# Reading a minibinder interface through its mutations

The target is an XRE family transcriptional regulator from Marinagarivorans cellulosilyticus, annotated as an aerobic/anaerobic benzoate catabolism regulator. The sequence used here may be just one domain of it: MGTSLAAMKKRYPMASHAPTKDDIRLKTAEACKNVGIFIRSERKKRGITQEKLAEFAGISEKYLSSIENGKEGNISLGYLVAVGLVLEIELNDWFRQDEP

The starting design is a 91-residue minibinder: SKEQREAKAAMREMIKEGKAQRKEAKAKKKALKKAGEPTGFAQFLIDLQKAYIDHLKFPLKKPGVPADLRLRIVALARKNMKEIMAVVADL

Predicted starting complex, target first:
């Protein structure tokens, strides 16, 4: 159970010696694709359409579709929280999506 | 309906609690700054708290959200914000 919010503090320190801009962009794109796959899976488990999820999360259906299909390279924290609240995704479950 | 009113009241209460928790997290960030400690993680926690507060306010005002969904959202937000506050206490 070491994939908590506290573990994130150790794994991704804020700082001046961060990777190059291209490294950040690539890792962010990979993370956003994984998030999209996770959202689609959790939404389908609950039998909710993209339309209803978008409606209750307060985002456009087009934007949700782009997220789920891995076409967004940067997803706002607020939208992830909104989607997660509707799908009942626990905070720590977001951090485990990097694993198969 | 009565169920809708009760669910919305629970959402408002969670928003109120969240705002107090965020104020506490900001005090922790300020103390870290005075001590010359890094504040980036504290700022992330503060931003995460704001995201939860804002996304309780939206479904609170949205018509057509089922009352049981409102209560499940509140329960999850409370659980997640409790986890955030445990980390804030460790700052």

All structures and binding effects here are computed estimates, and none has been tested at the bench.

The site is a largely nonpolar patch with charged edges. It includes the target's Leu5, Met8 and Lys9 on one helix, Phe56 on another, and Leu77, Val81, Leu85 and Leu91 farther along, with Glu55, Glu88 and Glu90 at the rim. The binder covers it with its second and third helices and the loop between them. Each candidate is made from the best design so far and compared with it.

1. With leucine in place of the binder's Lys62, would binding suffer? No, it is predicted to hold steady. The lysine sits in the connecting loop and forms a salt bridge with the target's Glu55. Leucine gives that up and leans on the target's Phe56, so a nonpolar contact may be making up for the charged one. The starting design stays.

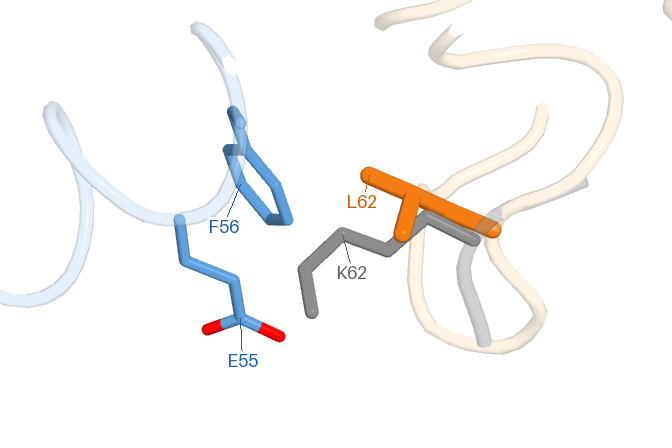
Leucine (orange) in place of the binder's Lys62 (gray), with the target's Glu55 and Phe56 (blue). Only one of the repeated predictions is pictured each time, with dashes for its possible hydrogen bonds; the text goes by what most predictions agree on, which may be fewer bonds.

2. How does a candidate with phenylalanine in place of Tyr52 and arginine in place of Ile73 stack up? Its predicted binding falls behind. Tyr52, on the second helix, rests against the target's Val81 and Leu85, and Ile73, on the third, also meets Leu85. The candidate has no reliable modelled placement on the target. A charge beside that leucine is a plausible culprit, but so is the missing tyrosine hydroxyl, and the pair cannot be separated. Both mutations are dropped.

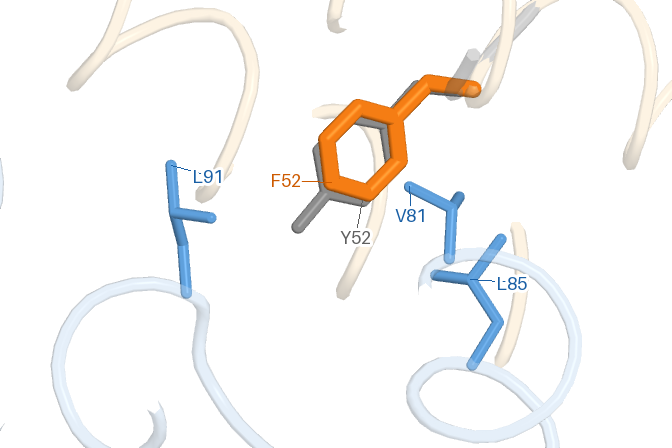
Phenylalanine in place of the binder's Tyr52, with the target's Val81, Leu85 and Leu91.

3. Is arginine in place of Leu76 worth it? Probably, yes: a large gain in binding is predicted. From the third helix, arginine reaches the same target residues as leucine (Leu85, Glu88, Ile89 and Glu90) and adds a hydrogen bond to the Glu88 backbone. A long stem with a positive tip seems well suited to this border between nonpolar and acidic surface.

Other contacts shift too. The binder's Asn80 gains a hydrogen bond to the target's Ile89 backbone and Lys50 meets the target's Asp22, while Lys79 loses its salt bridge to the target's Glu90 and Leu48 leaves the target's Leu91. This becomes the best design so far.

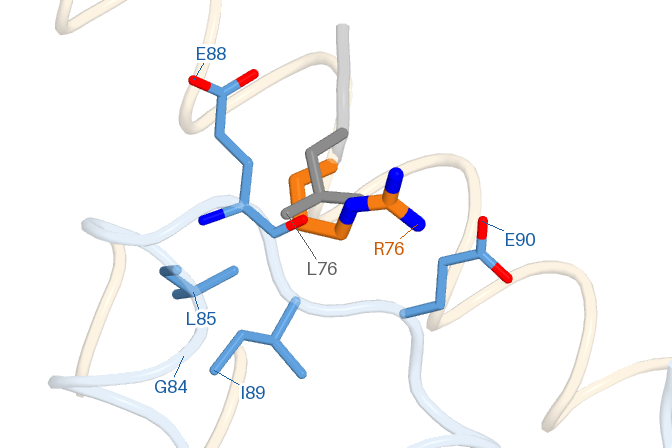
Arginine in place of the binder's Leu76, with the target's Leu85, Glu88, Ile89 and Glu90.

4. Is it true that asparagine in place of Leu48 would leave binding unaffected? No, predicted binding drops sharply. Leu48 extends from the second helix onto the target's Leu77, and without it the modelled complex becomes uncertain. A polar amide probably finds little to hydrogen-bond with on such an oily surface. Leucine stays.

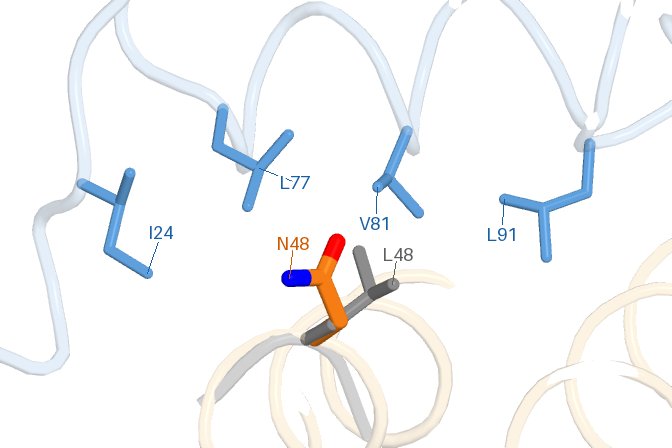
Asparagine in place of the binder's Leu48, laid onto the earlier design's pose, with the target's Ile24, Leu77, Val81 and Leu91.

5. After putting tryptophan in place of Ile84, does binding go down? Yes, the prediction is a steep fall. Ile84, on the third helix, sits against the target's Leu91, whereas the tryptophan candidate finds no convincing fit. Both side chains are hydrophobic, so the likely trouble is the bulk of the double ring. Isoleucine is retained.

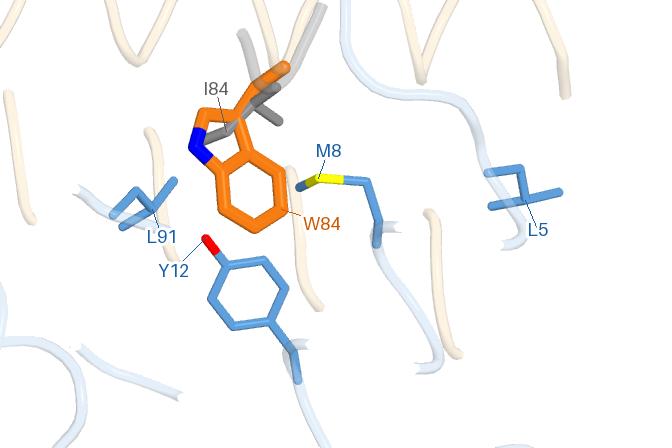
Tryptophan in place of the binder's Ile84, with the target's Leu5, Met8, Tyr12 and Leu91.

6. Is arginine in place of Asn80 better, worse or the same for binding? Much worse, by prediction. This third-helix asparagine lies against the target's Leu91 and hydrogen-bonds to the backbone of Ile89 and Leu91. With arginine, the binder can no longer be placed with any certainty. A spot so close to the target's main chain may have no room for a long, positive side chain. The mutation is discarded.

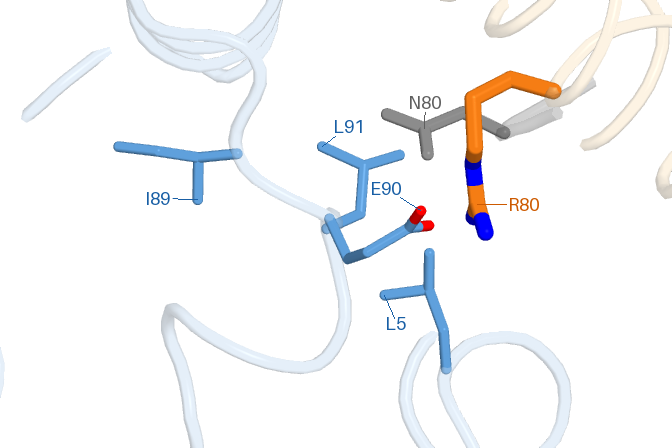
Arginine in place of the binder's Asn80, with the target's Ile89, Glu90 and Leu91.

7. If tyrosine stood in place of Asp90, would binding suffer? No, it is expected to stay about level. Neither residue makes a lasting contact from this position at the end of the third helix, which probably explains the tolerance. Elsewhere, the binder's Phe41 picks up the target's Leu5, and Lys50 lets go of the target's Asp22. The tyrosine is not carried forward.

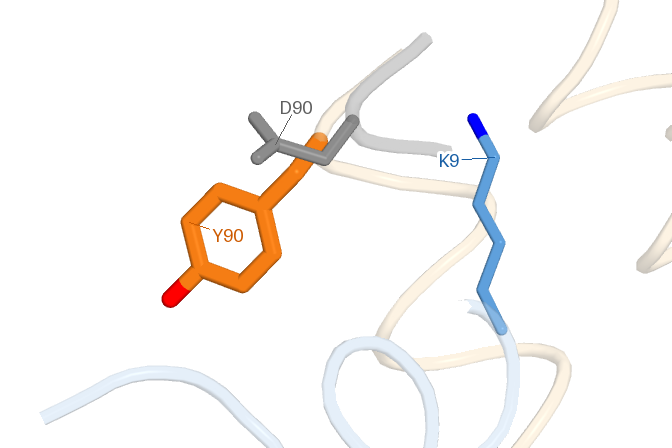
Tyrosine in place of the binder's Asp90, with the target's Lys9.

8. How does a candidate with alanine in place of Asp47 and aspartate in place of Asn80 compare? It comes out ahead on predicted binding. Asp47, on the second helix, touches the target's Ile24 but holds a negative charge near the target's Asp22. Alanine contacts both without the repulsion. Asp80 stays against the target's Leu91, though the asparagine's backbone hydrogen bonds are gone, as is the one from Arg76.

The binder's Arg22 now forms a salt bridge with the target's Asp22, while Gln43 and, less favorably, Lys29 approach the target's Lys21. Relief of the acid-to-acid clash is an attractive explanation, but neither mutation is tested alone. Both enter the new best design so far.

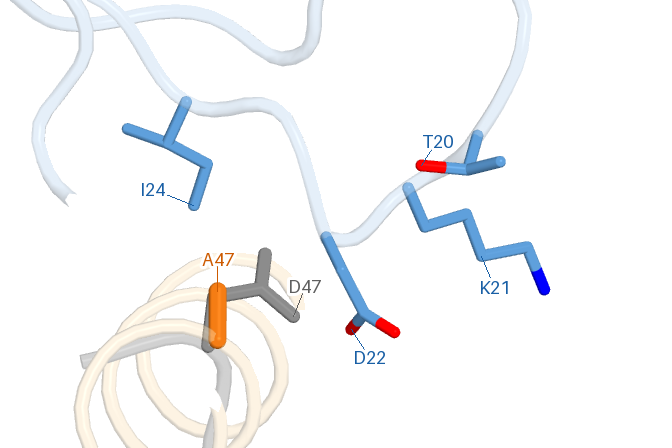
Alanine in place of the binder's Asp47, with the target's Thr20, Lys21, Asp22 and Ile24.

9. Is lysine in place of the binder's Arg22 worth it? Not for binding, where no real change is expected. The shorter lysine, on the first helix, loses the salt bridge to the target's Asp22. The binder's Ala47 also loses its contacts, while Phe41 gains the target's Met8 and Phe44 trades the target's Met14 for Leu5 and Tyr12. The bridge appears dispensable, or the repacking compensates. Arginine stays.

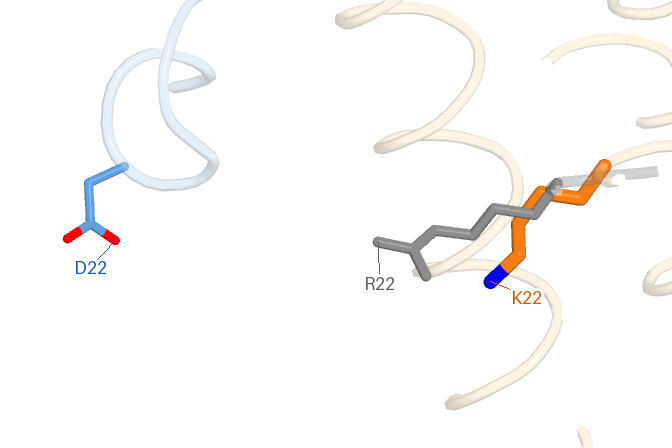
Lysine in place of the binder's Arg22, with the target's Asp22.

10. Would glutamine in place of Phe41 leave binding unaffected? No, a large drop is predicted. The ring, on the second helix, lies against the target's Lys9, and glutamine keeps no consistent contact. The binder's Arg22, Lys29 and Gln43 also part from the target's Lys21 and Asp22, suggesting that in this design the ring helps seat that whole side. Phenylalanine is kept.

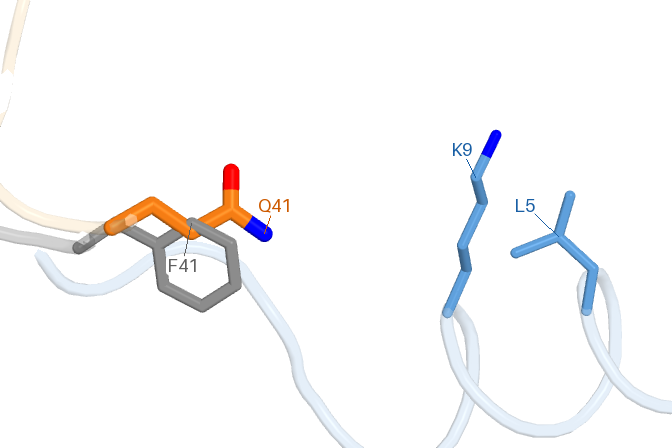
Glutamine in place of the binder's Phe41, with the target's Leu5 and Lys9.

11. With arginine in place of Ile46, does binding go down? Yes, it is predicted to weaken. This second-helix isoleucine only grazes the target's Asp22, and arginine forms no stable contact despite its opposite charge. The binder's Phe44 loses the target's Met14 and Ala47 loses Asp22, while Phe41 and Ile84 gain the target's Met8 and Leu91, respectively. These shifts do not clearly explain the decline. Isoleucine remains.

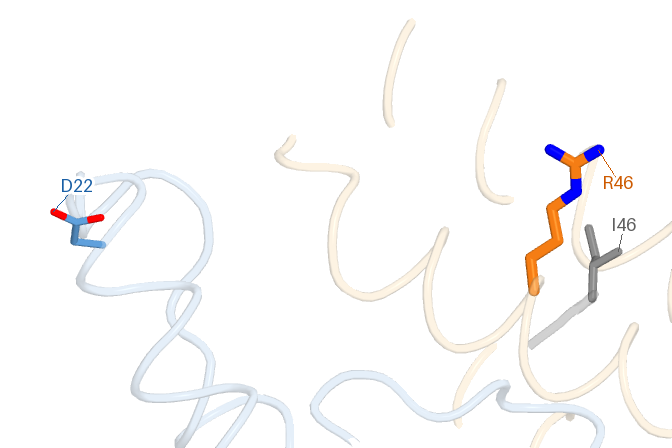
Arginine in place of the binder's Ile46, with the target's Asp22.

12. Is serine in place of Pro59 better, worse or the same? Better, according to the predicted binding. Proline, late in the second helix, has no regular contact with the target, and serine just brushes the target's Phe56. One turn away, however, the binder's His55 gains a hydrogen bond to the Phe56 backbone, while Glu83 loses one to the target's Ser4. Proline disrupts helical hydrogen bonding, so removing it may let this end settle more comfortably. This is now the best design so far.

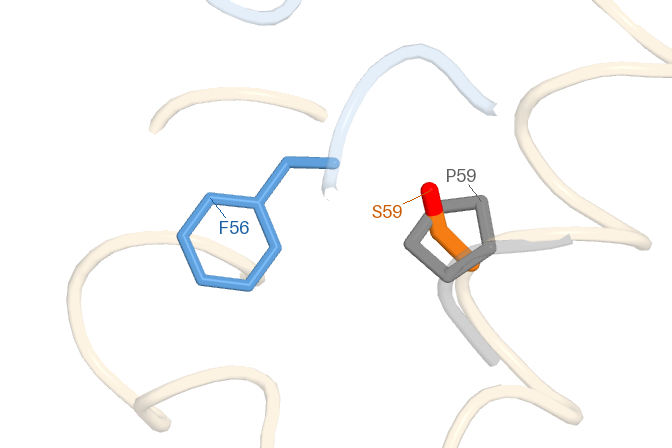
Serine in place of the binder's Pro59, with the target's Phe56.

13. With Ser59 present, would binding suffer from glutamine in place of Phe41? No, this time it is predicted to hold steady. The ring here covers the target's Leu5, Ala6 and Lys9, and glutamine keeps only Lys9. The binder's Lys29 and Gln43 again leave the target's Lys21, but the Arg22 salt bridge survives. Perhaps the serine-containing design depends less on this ring, though the contacts do not establish why. Phe41 stays.

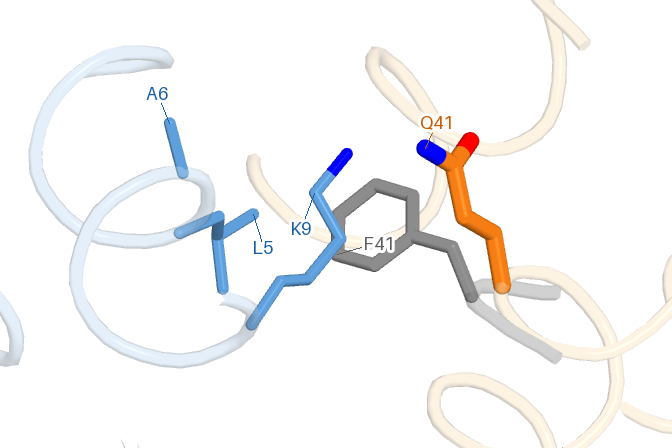
Glutamine in place of the binder's Phe41, with the target's Leu5, Ala6 and Lys9.

14. How does a return to leucine in place of Arg76 stack up? Predicted binding is roughly level. Both residues touch the target's Leu85, Glu88 and Glu90. With leucine, the binder's Lys79 regains its salt bridge to Glu90, and His55 loses its hydrogen bond to the target's Phe56. Arginine's own backbone hydrogen bond disappeared in candidate 8, which may be why its early advantage no longer shows. It is kept nonetheless.

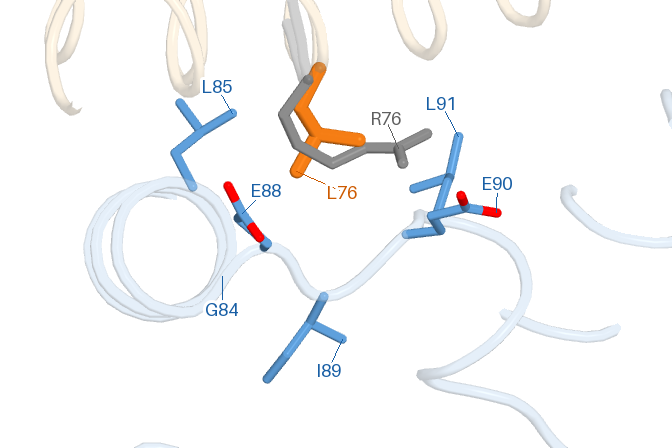
Leucine in place of the binder's Arg76, with the target's Leu85, Glu88, Ile89 and Glu90.

15. Is threonine in place of Phe58 worth it? Probably not, since binding is predicted to fall. Near the end of the second helix, the ring lies over the target's Gly58, where the absence of a side chain leaves room for a flat group. Threonine appears too short to reach. The binder also loses the His55 hydrogen bond, the Lys62 salt bridge and Phe41's contact with the target's Ala6, although Ile73 gains the target's Val86. Phenylalanine stays.

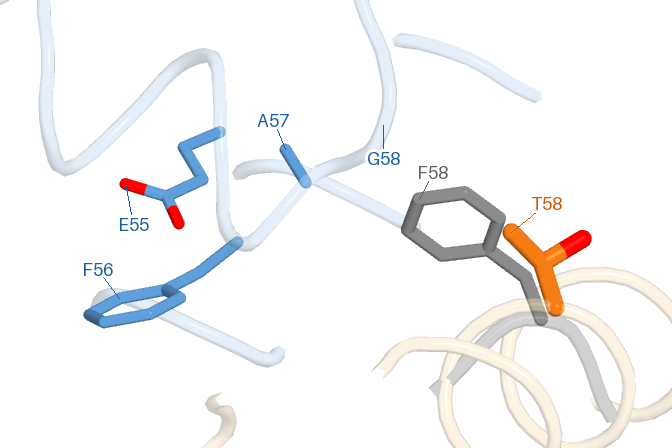
Threonine in place of the binder's Phe58, with the target's Glu55, Phe56, Ala57 and Gly58.

16. Is it true that tyrosine in place of Phe44, together with alanine in place of Val87, would leave binding unaffected? Yes, essentially no change is predicted. On the second helix, Phe44 touches the target's Met8, Met14 and Ile24, of which tyrosine keeps only Ile24. On the third, Val87 meets the target's Gly2 and Leu5, while alanine merely skims Leu5. The binder's Glu83 recovers its hydrogen bond to the target's Ser4, possibly offsetting the thinner packing. Neither mutation is adopted.

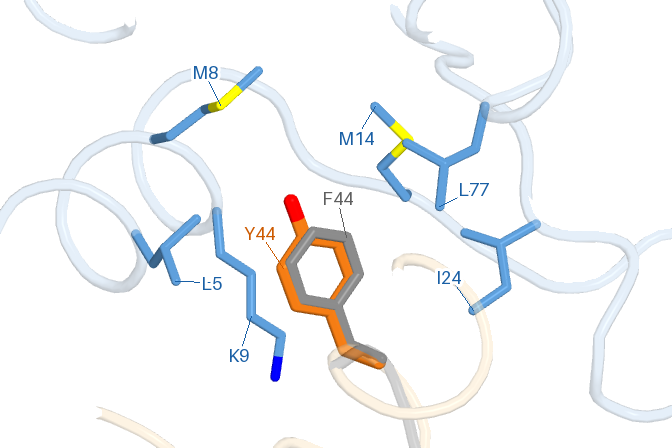
Tyrosine in place of the binder's Phe44, with the target's Met8, Met14 and Ile24.

The best design overall is candidate 12: SKEQREAKAAMREMIKEGKAQRKEAKAKKKALKKAGEPTGFAQFLIALQKAYIDHLKFSLKKPGVPADLRLRIVARARKDMKEIMAVVADL

It carries alanine in place of Asp47, serine in place of Pro59, arginine in place of Leu76 and aspartate in place of Asn80. Its modelled interface is confident, and its predicted binding is far better than the starting design's.

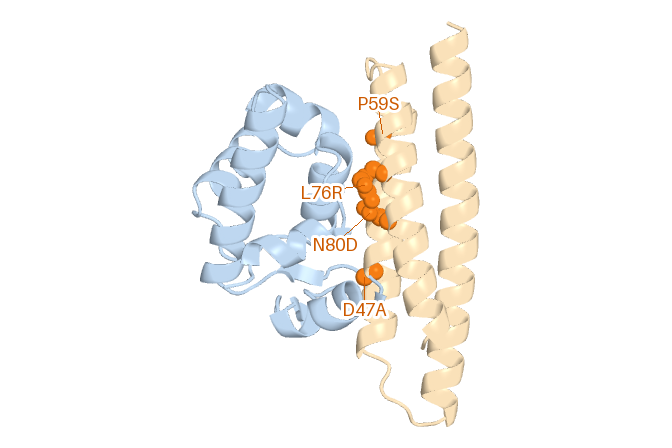
The final complex, with the target in pale blue, the binder in pale orange and the side chains that differ from the start as orange spheres.

What does this target want from a binder? The predictions favor a closely fitted nonpolar center: leucine at binder position 48 against the target's Leu77, the compact isoleucine at 84 near Leu5 and Leu91, and an aromatic ring at 58 over Gly58. They also favor keeping the binder's Tyr52 and Ile73 against the target's Leu85, though these are only tested together. Phe41 and Arg76 are the safer choices at their positions, each mattering greatly in one design and little in a later one.

Around that center, the predictions favor serine over proline at binder position 59, and a small neutral residue at 47, beside the target's Asp22, paired with aspartate at 80. The salt bridges from the binder's Arg22 and Lys62 look individually replaceable. The things to avoid are a polar amide at 48, a bulky ring at 84, a short side chain at 58, and arginine at 46 or 80.